An antibody Fv against a Bacteroidetes adhesin

Target, a Bacteroidota adhesin or one domain of it: MNSPTIIPITITEIAQQEILKALTIKGIPEDYYLRVGLRGSACSASYLIGFDKKEDHDELYEIDGIQLIINKHHLMYLIGVELDFEEDGNGFTFNK

Starting Fv: VH: EVQLVESGGGLVKPGGSLKLSCAASGFNFSIYYMSWVRQTPEKRLEWVAMINPDGNNKYYPDSVKGRFTISRDNAKNTLYLQMSSLRSEDTAMYYCARARHGRLIDYWGQGTLVTVSA VL: DIQMTQSPASQSASLGESVTITCLASQTVYFQLAWYQQKPGKSPQLLIYASDQLADGVPSRFSGSGSGTKFSFKISSLQAEDFVSYYCQQYSSLPLTFGGGTKLEIK

Here is the predicted structure of the unmutated complex.
Amino acid sequence: MNSPTIIPITITEIAQQEILKALTIKGIPEDYYLRVGLRGSACSASYLIGFDKKEDHDELYEIDGIQLIINKHHLMYLIGVELDFEEDGNGFTFNK
Amino acid sequence: EVQLVESGGGLVKPGGSLKLSCAASGFNFSIYYMSWVRQTPEKRLEWVAMINPDGNNKYYPDSVKGRFTISRDNAKNTLYLQMSSLRSEDTAMYYCARARHGRLIDYWGQGTLVTVSA
Amino acid sequence: DIQMTQSPASQSASLGESVTITCLASQTVYFQLAWYQQKPGKSPQLLIYASDQLADGVPSRFSGSGSGTKFSFKISSLQAEDFVSYYCQQYSSLPLTFGGGTKLEIK
């Protein structure tokens, strides 16, 4: 039955298609997921994105058929982020 | 070797019900999206259902929504399609299909025939 | 829903010739377009995905191209086993939708 899980981020149509293209062309294994997360920096955390296996600290989301993992400890800081793709800007961007 | 073997097809009257099964082997069934696709007597292909790996999200086109239910049993490596309120236009060969990343159908079974006729 | 219009519905050709099959999408499917081959009495088999990527084990005489709304599939140097049916399919969005098919017949 459907989970009442709140979806923390949005993903634009072009970003969804670029993710799907990457998953299929690069032959990403089915037990790897899109990871959206944070890593620390001097004054503020920066966003990160990649394909990774799910770990116990991760929560799994499904957004328009795309499976996404987020470390539970990062979740509060990702709420409201939009994942987009910039064709000329060398890839994925994060907007808030 | 990936194998998908459908069963449960047959002749039913309009308004009837039928449950299809698909036995999967040769791959880790529990991490794949799975799908049903049908081919009509006119040879047109129509997607009819998809289910995510843990079985919690199910997707249907409007033509079957409310009448068909896809399900899976990961312990038995089996995919199901429960069909109800069958119509003559549901007559088709029903294929079990594996979907890479929830979209790319990369492997098809051999099909099971469903005939809906008075 | 994205409608896929595949042409031609039927095509005659001789051994050794080349043929091209076209699919038009009613809205962009980006690169997410697959081509399948179906032999009589058999299920479809994936030939090409992502518009132009050959699936494993598919001979190089098969090729695909296009993006957005217009896609082409080409068979070079036709062999006897190629005179079967072909379908395009978009996987950009649900519902997944197929072209109407092309039956390739030997002249």
């Amino acid at each position: 039955m459907n989970s009442p899980t709140i979806i923390p981020i949005t993903i634009t149509e072009i970003a969804q298609q670029e993710i799907l293209k990457a998953l299929t062309i690069k032959g990403i294994p089915e037990d790897y997921y899109l990871r959206v997360g944070l890593r620390g920096s001097a004054c503020s955390a920066s966003y990160l994105i990649g394909f990774d296996k799910k770990e116990d600290h991760d929560e799994l989301y499904e957004i328009d058929g795309i499976q996404l993992i987020i470390n539970k400890h990062h979740l509060m800081y990702l709420i409201g982020v939009e994942l987009d793709f910039e064709e000329d800007g060398n890839g994925f961007t994060f907007n808030k | 070797e990936v194998q998908l073997v459908e069963s449960g097809g047959g002749l039913v009257k309009p308004g009837g019900s039928l449950k299809l099964s698909c036995a999967a082997s040769g791959f880790n069934f529990s991490i794949y999206y799975m799908s049903w696709v049908r081919q009509t007597p006119e040879k047109r292909l129509e997607w009819v259902a998809m289910i995510n790996p843990d079985g919690n999200n199910k997707y249907y086109p409007d033509s079957v929504k409310g009448r068909f239910t896809i399900s899976r049993d990961n312990a038995k490596n089996t995919l199901y399609l429960q069909m109800s309120s069958l119509r003559s236009e549901d007559t088709a060969m029903y294929y079990c299909a594996r979907a890479r990343h929830g979209r790319l159908i990369d492997y098809w079974g051999q099909g099971t025939l469903v005939t809906v006729s008075a | 829903d994205i409608q896929m219009t595949q042409s031609p519905a039927s095509q005659s050709a001789s051994l050794g010739e080349s043929v091209t099959i076209t699919c038009l999408a009613s809205q962009t499917v980006y690169f997410q377009l697959a081509w399948y081959q179906q032999k009589p009495g058999k299920s479809p088999q994936l030939l090409i995905y992502a518009s132009d990527q050959l699936a494993d084990g598919v001979p190089s005489r098969f090729s695909g191209s296009g993006s957005g709304t217009k896609f082409s599939f080409k068979i070079s140097s036709l062999q006897a086993e190629d005179f079967v049916s072909y379908y395009c399919q978009q996987y950009s969005s649900l519902p997944l939708t197929f072209g109407g098919g092309t039956k390739l017949e030997i002249k």

The site comprised a helical face from Glu13 to Thr24, the following loop through Glu30, and a patch around Glu62 and Gln67. All structures and binding effects here were computed, and however plausible, none was measured. Numbering is sequential along each chain, and residues without a heavy-chain or light-chain label belong to the target. Changes were carried forward only when a variant displaced the running best.

1. Heavy-chain H101F/light-chain F31Y altered a CDR-H3 histidine that lay against Leu23, Ile28 and Glu30, hydrogen-bonding to the last two, and a CDR-L1 phenylalanine resting on Lys21. Predicted binding improved, and this became the running best. Heavy-chain Phe101 kept the packing and its backbone bond to Glu30, while light-chain Tyr31 still met Lys21. A less polar ring may have suited Leu23 and Ile28, although neither change was isolated.

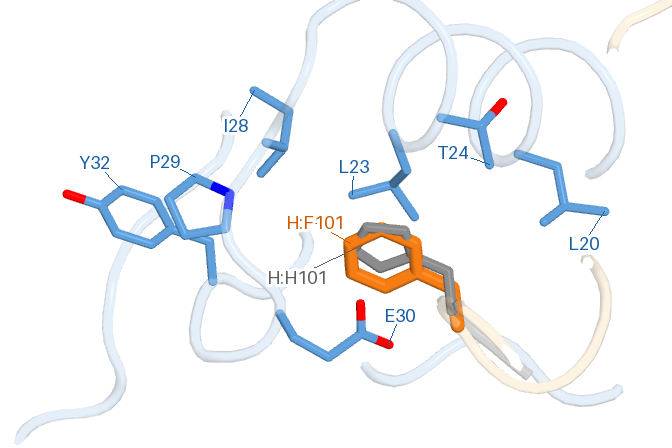
Heavy-chain H101F near Leu23, Ile28 and Glu30, with the old side chain gray, the new one orange and target residues blue. Throughout, dashed lines are the polar contacts of just the one model drawn; the text follows the consensus of the predictions, so the two can differ.

2. Heavy-chain P53L/light-chain Y91K replaced residues that only grazed Gln67 and Leu20, respectively. The modelled interface bound far worse, and no reliable pose emerged. Such light contacts explained little, but losing proline's rigidity or putting a charge near Leu20 could have been costly.

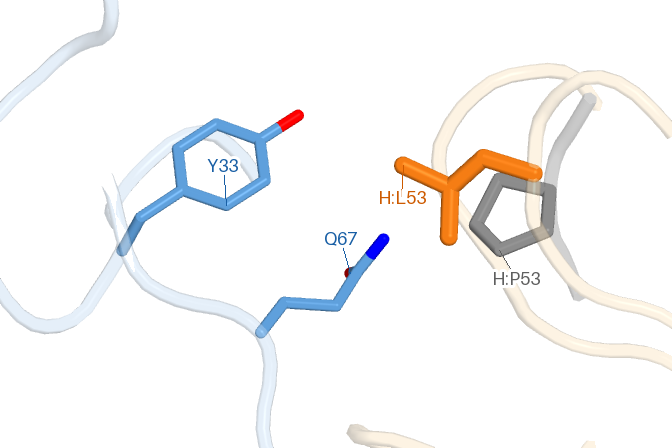
Heavy-chain P53L beside the target's Tyr33 and Gln67.

3. Heavy-chain P53L/light-chain Y30Q combined the same proline change with removal of a tyrosine that hydrogen-bonded to Glu13 and covered Ile14 and Gln17. Next to the running best, predicted binding was much poorer, with no dependable pose. Glutamine probably could not cover the helix as the ring had, though the proline change remained suspect.

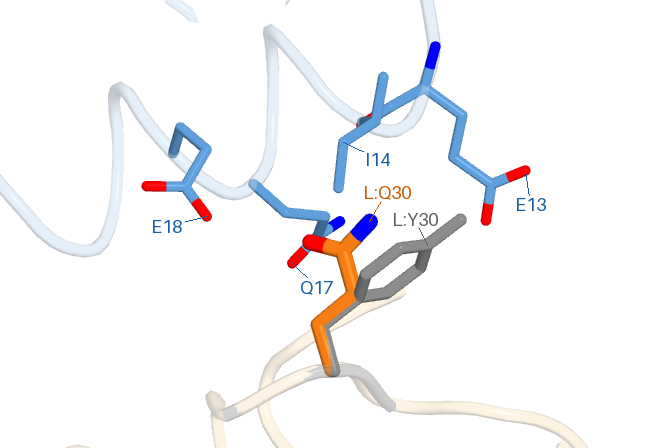
Light-chain Y30Q, laid onto the earlier design's pose, near Glu13, Ile14 and Gln17.

4. Heavy-chain F101R/light-chain Q32M replaced the ring against Leu23, Ile28 and Glu30, and a glutamine that touched Leu20 and bonded to Gln17's side chain and backbone. With both present, the predicted hold loosened. The arginine gained a salt bridge to Glu30 and bonds to the loop backbone, but the methionine only rested on Lys21. Losing the Gln17 bonds may have outweighed those gains.

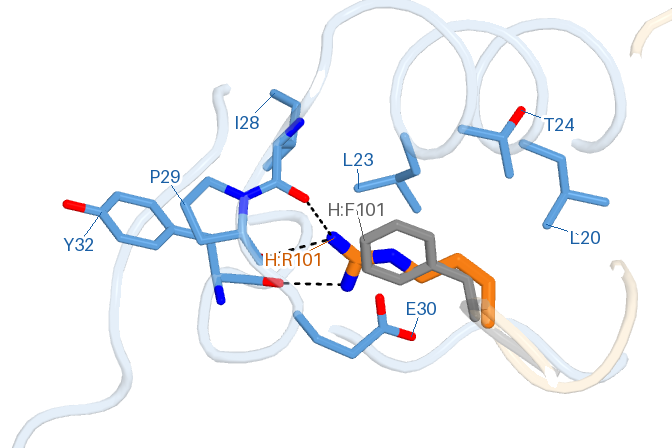
Heavy-chain F101R among Leu23, Ile28, Pro29, Glu30 and Tyr32.

5. Heavy-chain Y32P/R103Y removed a CDR-H1 ring lying on Glu30 and an arginine that touched Leu20 and bonded to Asp64's backbone. The variant seemed, in the model, to bind far less strongly than the running best. Its placement was uncertain; proline may have distorted CDR-H1, or tyrosine may have poorly replaced the flexible cation.

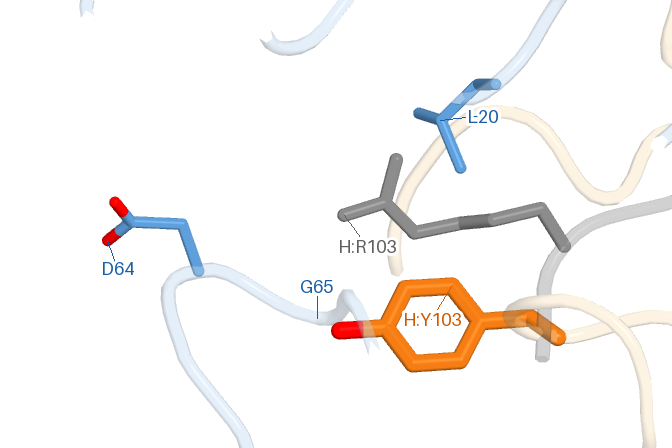
Heavy-chain R103Y near Leu20, Asp64 and Gly65.

6. Heavy-chain F101L/light-chain Y30V exchanged two rings, one against Leu23, Ile28 and Glu30, the other against Glu13, Ile14 and Gln17. Predicted binding worsened sharply, without a credible pose. Both replacements were smaller, and valine could not hydrogen-bond to Glu13, suggesting that hydrophobicity alone was insufficient.

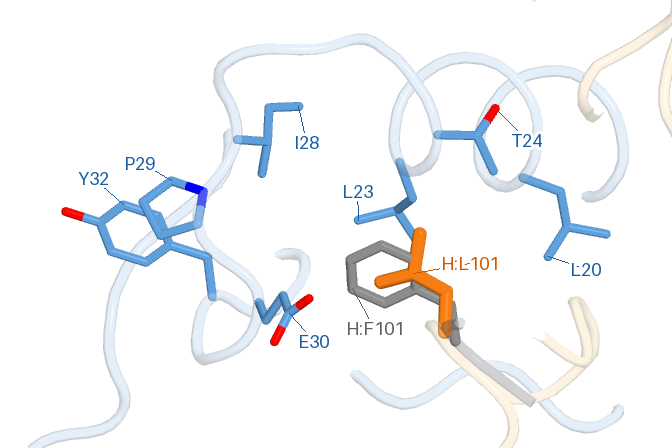
Heavy-chain F101L beside Leu23, Ile28 and Glu30.

7. Heavy-chain R100S/light-chain A50M changed an arginine that paired with Glu30 and bonded to Ile28's backbone, and an alanine touching Ile25. The computed interface bound far worse. Serine managed only a hydrogen bond to Glu30. Methionine reached Lys21 as well as Ile25, but neighboring contacts with Leu20, Thr24 and Ile25 disappeared. The lost salt bridge or added bulk could have been responsible.

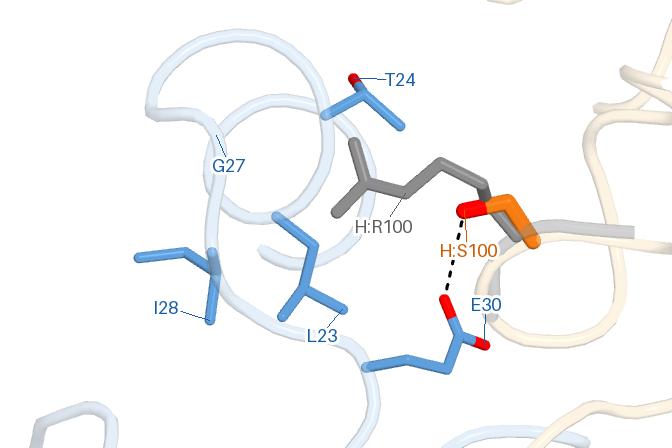
Heavy-chain R100S near Thr24, Ile28 and Glu30.

8. Light-chain Q32I/Y49L replaced the glutamine bonded to Gln17 and a framework tyrosine against Ile25. Next to the running best, the variant was predicted to bind worse. Isoleucine touched Gln17, Leu20 and Lys21, and leucine met Thr24. As with methionine at light-chain position 32, packing apparently did not repay the missing hydrogen bonds.

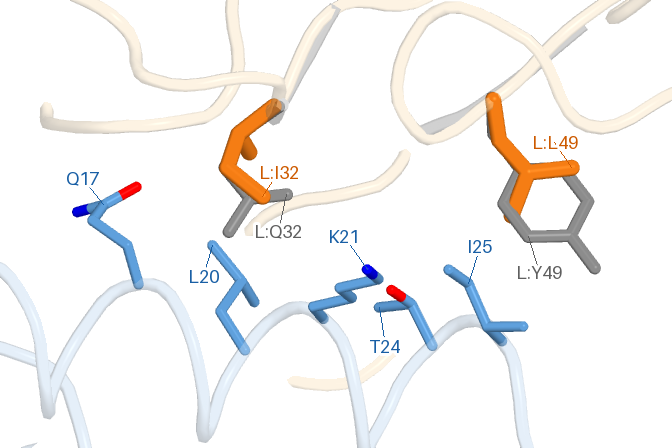
Light-chain Q32I/Y49L along Gln17, Leu20, Lys21, Thr24 and Ile25.

9. Heavy-chain F101R/light-chain Y31Q replaced the ring against Leu23, Ile28 and Glu30 and the tyrosine on Lys21. The predicted hold tightened, making this the running best. The arginine formed a salt bridge with Glu30 and bonded to the backbone of Leu23, Pro29 and Tyr32, while the glutamine added a hydrogen bond to Lys21. Heavy-chain Arg100 also gained backbone bonds at Leu23 and Thr24, though contacts with Ile25 and Asp64 were lost elsewhere. Arginine's several donors probably suited these exposed carbonyls, which pointed to light-chain Q32M as the liability in variant 4.

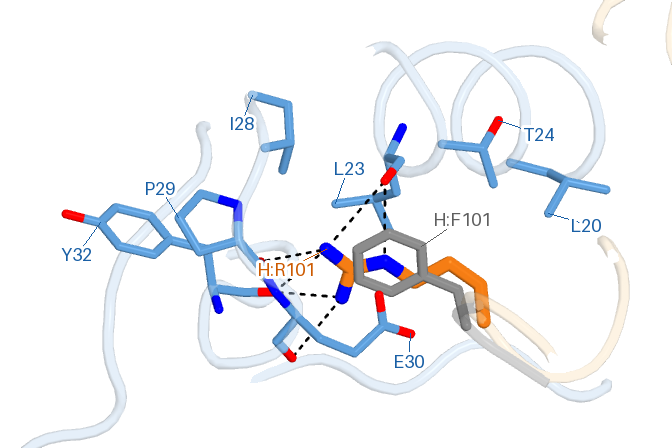
Heavy-chain F101R near Leu23, Thr24, Pro29, Glu30 and Tyr32.

10. Heavy-chain N57E/light-chain Q32W altered a CDR-H2 asparagine bonded to Glu62 and the glutamine bonded to Gln17. The variant appeared far weaker than the running best in prediction. Glutamate scarcely reached Glu62, plausibly through like-charge repulsion. Tryptophan still bonded to Gln17's side chain but not its backbone.

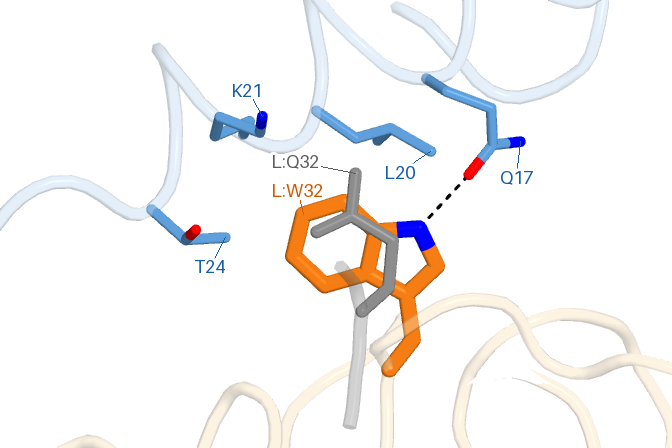
Light-chain Q32W beside Gln17, Leu20 and Lys21.

11. Heavy-chain R101K/R103Y replaced the arginine gripping the Glu30 loop and the one touching Leu20. Computed binding fell steeply. Lysine kept the salt bridge but lost the bonds to Leu23 and Pro29, tyrosine moved to Asp64 and Gly65, and heavy-chain Arg100 released Leu23 and Thr24. Positive charge alone seemed unable to preserve the network.

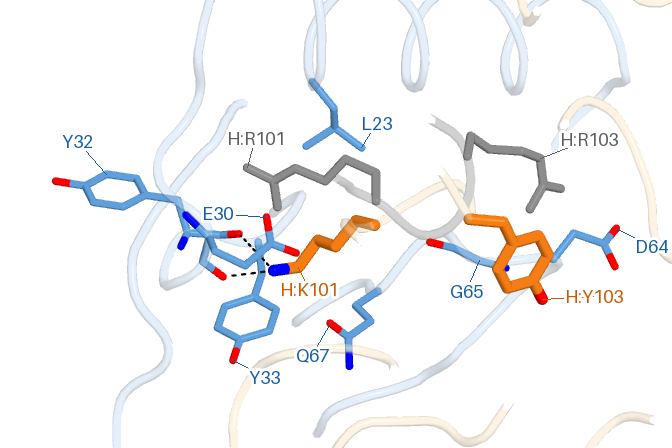
Heavy-chain R101K/R103Y near Leu23, Glu30, Tyr32, Asp64 and Gly65.

12. Heavy-chain L104S/light-chain V29S changed a leucine against Thr24 and a valine that just brushed Gln17. The interface was predicted to bind much worse. Neither serine made a lasting contact, and heavy-chain Arg100 and Arg101 each lost interactions. The original hydrophobic residues may have braced their loops.

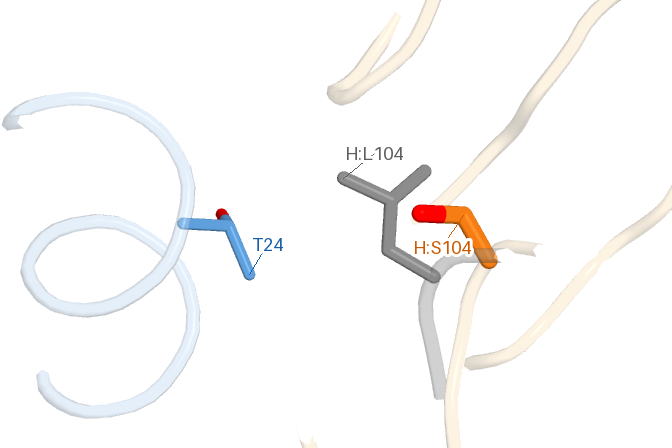
Heavy-chain L104S opposite Thr24.

13. Heavy-chain R103Y/light-chain Q32M replaced two residues touching Leu20, the second also bonded to Gln17. Next to the running best, modelled binding was far worse. Tyrosine lay on Gly65 and methionine on Leu20 and Lys21. Fresh light-chain packing on Thr24 and Ile25 apparently could not offset the losses, including the Gln17 bonds.

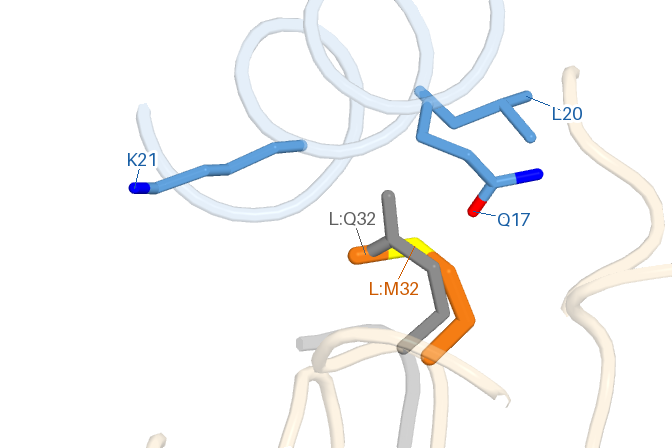
Light-chain Q32M beside Gln17, Leu20 and Lys21.

14. Light-chain Y30N/S92E changed the ring over Glu13, Ile14 and Gln17 and a CDR-L3 serine bonded to Gln17 through backbone and side chain. The predicted hold loosened greatly. Asparagine bonded to Gln17 but left Glu13 and Ile14 uncovered, and glutamate found no stable partner. This end of the helix probably lost its anchorage.

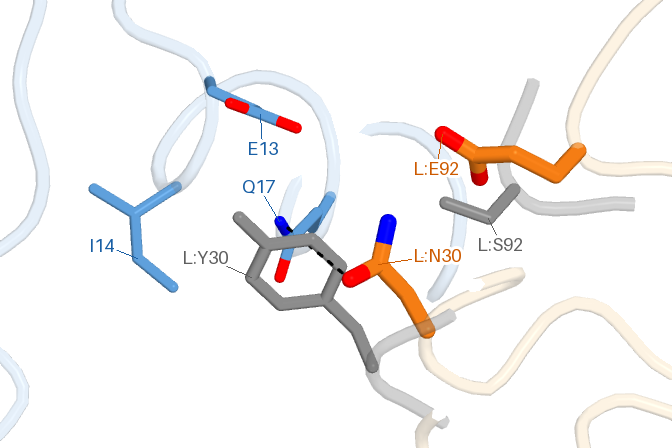
Light-chain Y30N/S92E near Glu13, Ile14 and Gln17.

15. Light-chain Q32Y/D56P replaced the glutamine bonded to Gln17 and a CDR-L2 aspartate paired with Lys26. The variant seemed, by computation, to bind far less strongly than the running best. Tyrosine bonded to the helix backbone but not Gln17's side chain, and proline gave up the salt bridge. Either polar loss could have mattered.

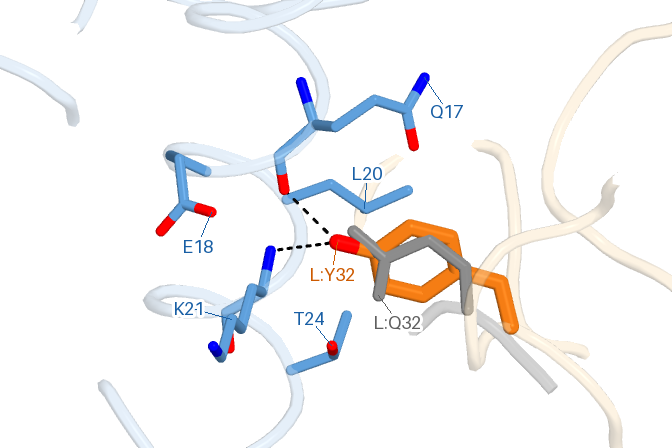
Light-chain Q32Y along Gln17, Leu20 and Lys21.

16. Heavy-chain Y32Q/light-chain Y91F altered tyrosines against Glu30 and Leu20, respectively. Predicted binding worsened greatly. Glutamine still touched Glu30, but phenylalanine left Leu20 and only skimmed Thr24, while heavy-chain Arg100 lost its bonds to Leu23 and Ile28. One or both tyrosines may have helped position CDR-H3.

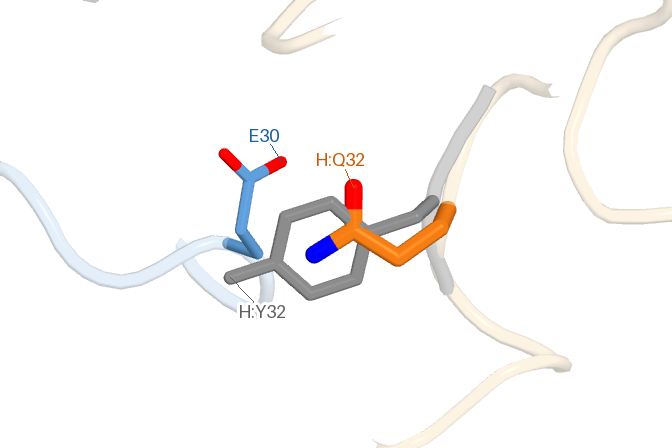
Heavy-chain Y32Q beside Glu30.

17. Heavy-chain R103E/light-chain Y91R replaced two residues that flanked Leu20. The modelled interface bound far worse and had no trustworthy pose. An acid near Asp64 and a cation in place of a ring beside Leu20 were both plausible causes.

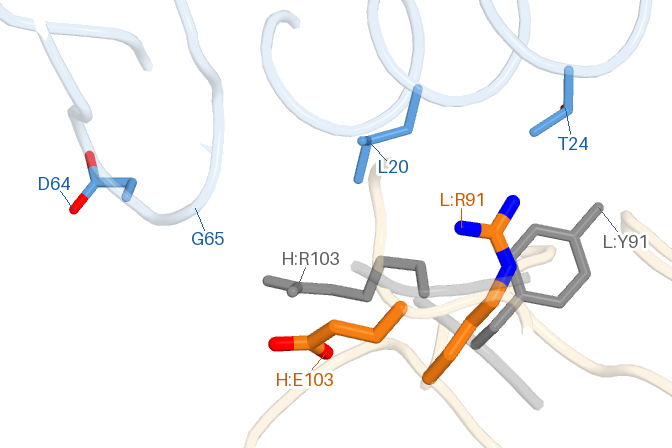
Heavy-chain R103E/light-chain Y91R near Leu20, Thr24, Asp64 and Gly65.

18. Heavy-chain Y32R/N56D changed the ring on Glu30 and an asparagine at the fringe of Met1. Next to the running best, predicted binding was far poorer, and the pose was unresolved. The contacts gave no clear cause, though another arginine may have crowded the two already at Glu30.

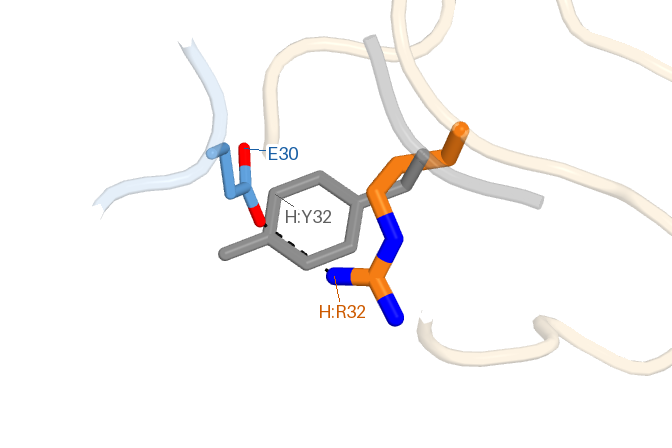
Heavy-chain Y32R beside Glu30.

Variant 9 was best overall, differing from the start by heavy-chain H101R/light-chain F31Q. It had a confidently modelled interface and better predicted binding than the starting Fv.

Final Fv: VH: EVQLVESGGGLVKPGGSLKLSCAASGFNFSIYYMSWVRQTPEKRLEWVAMINPDGNNKYYPDSVKGRFTISRDNAKNTLYLQMSSLRSEDTAMYYCARARRGRLIDYWGQGTLVTVSA VL: DIQMTQSPASQSASLGESVTITCLASQTVYQQLAWYQQKPGKSPQLLIYASDQLADGVPSRFSGSGSGTKFSFKISSLQAEDFVSYYCQQYSSLPLTFGGGTKLEIK

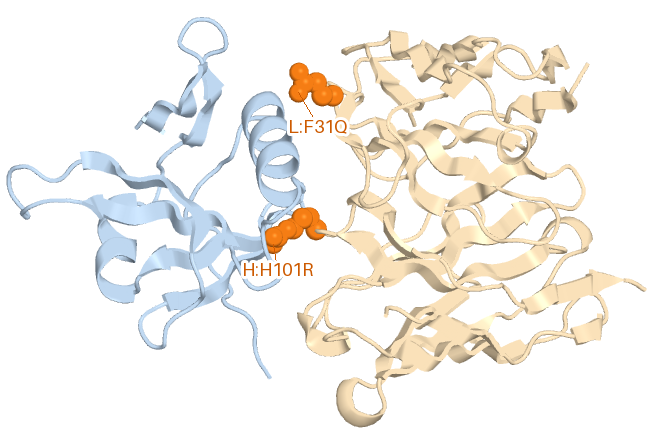
The final complex, with the target pale blue, the binder pale orange and side chains that differ from the start as orange spheres.

Because changes came in pairs, individual preferences remained inferences. At Glu30 and the nearby backbone carbonyls, the predictions favored arginines at heavy-chain 100 and 101, flanked by heavy-chain Tyr32. Along the helix they favored light-chain Tyr30 over Glu13 and Ile14, light-chain Gln32 and Ser92 bonding to Gln17, and light-chain Gln31 at Lys21. Leu20 and Thr24 were covered by light-chain Tyr91 and heavy-chain Arg103 and Leu104. Glu62 took neutral donors from heavy-chain Tyr33, Asn52, Asn57 and Tyr59, and Lys26 paired with light-chain Asp56. The predictions disfavored variants that traded the Gln17 bonds for hydrophobic bulk, removed the light-chain Tyr30 or Tyr91 side chain, shortened the CDR-H3 arginines, or placed acids near Glu62 and Asp64.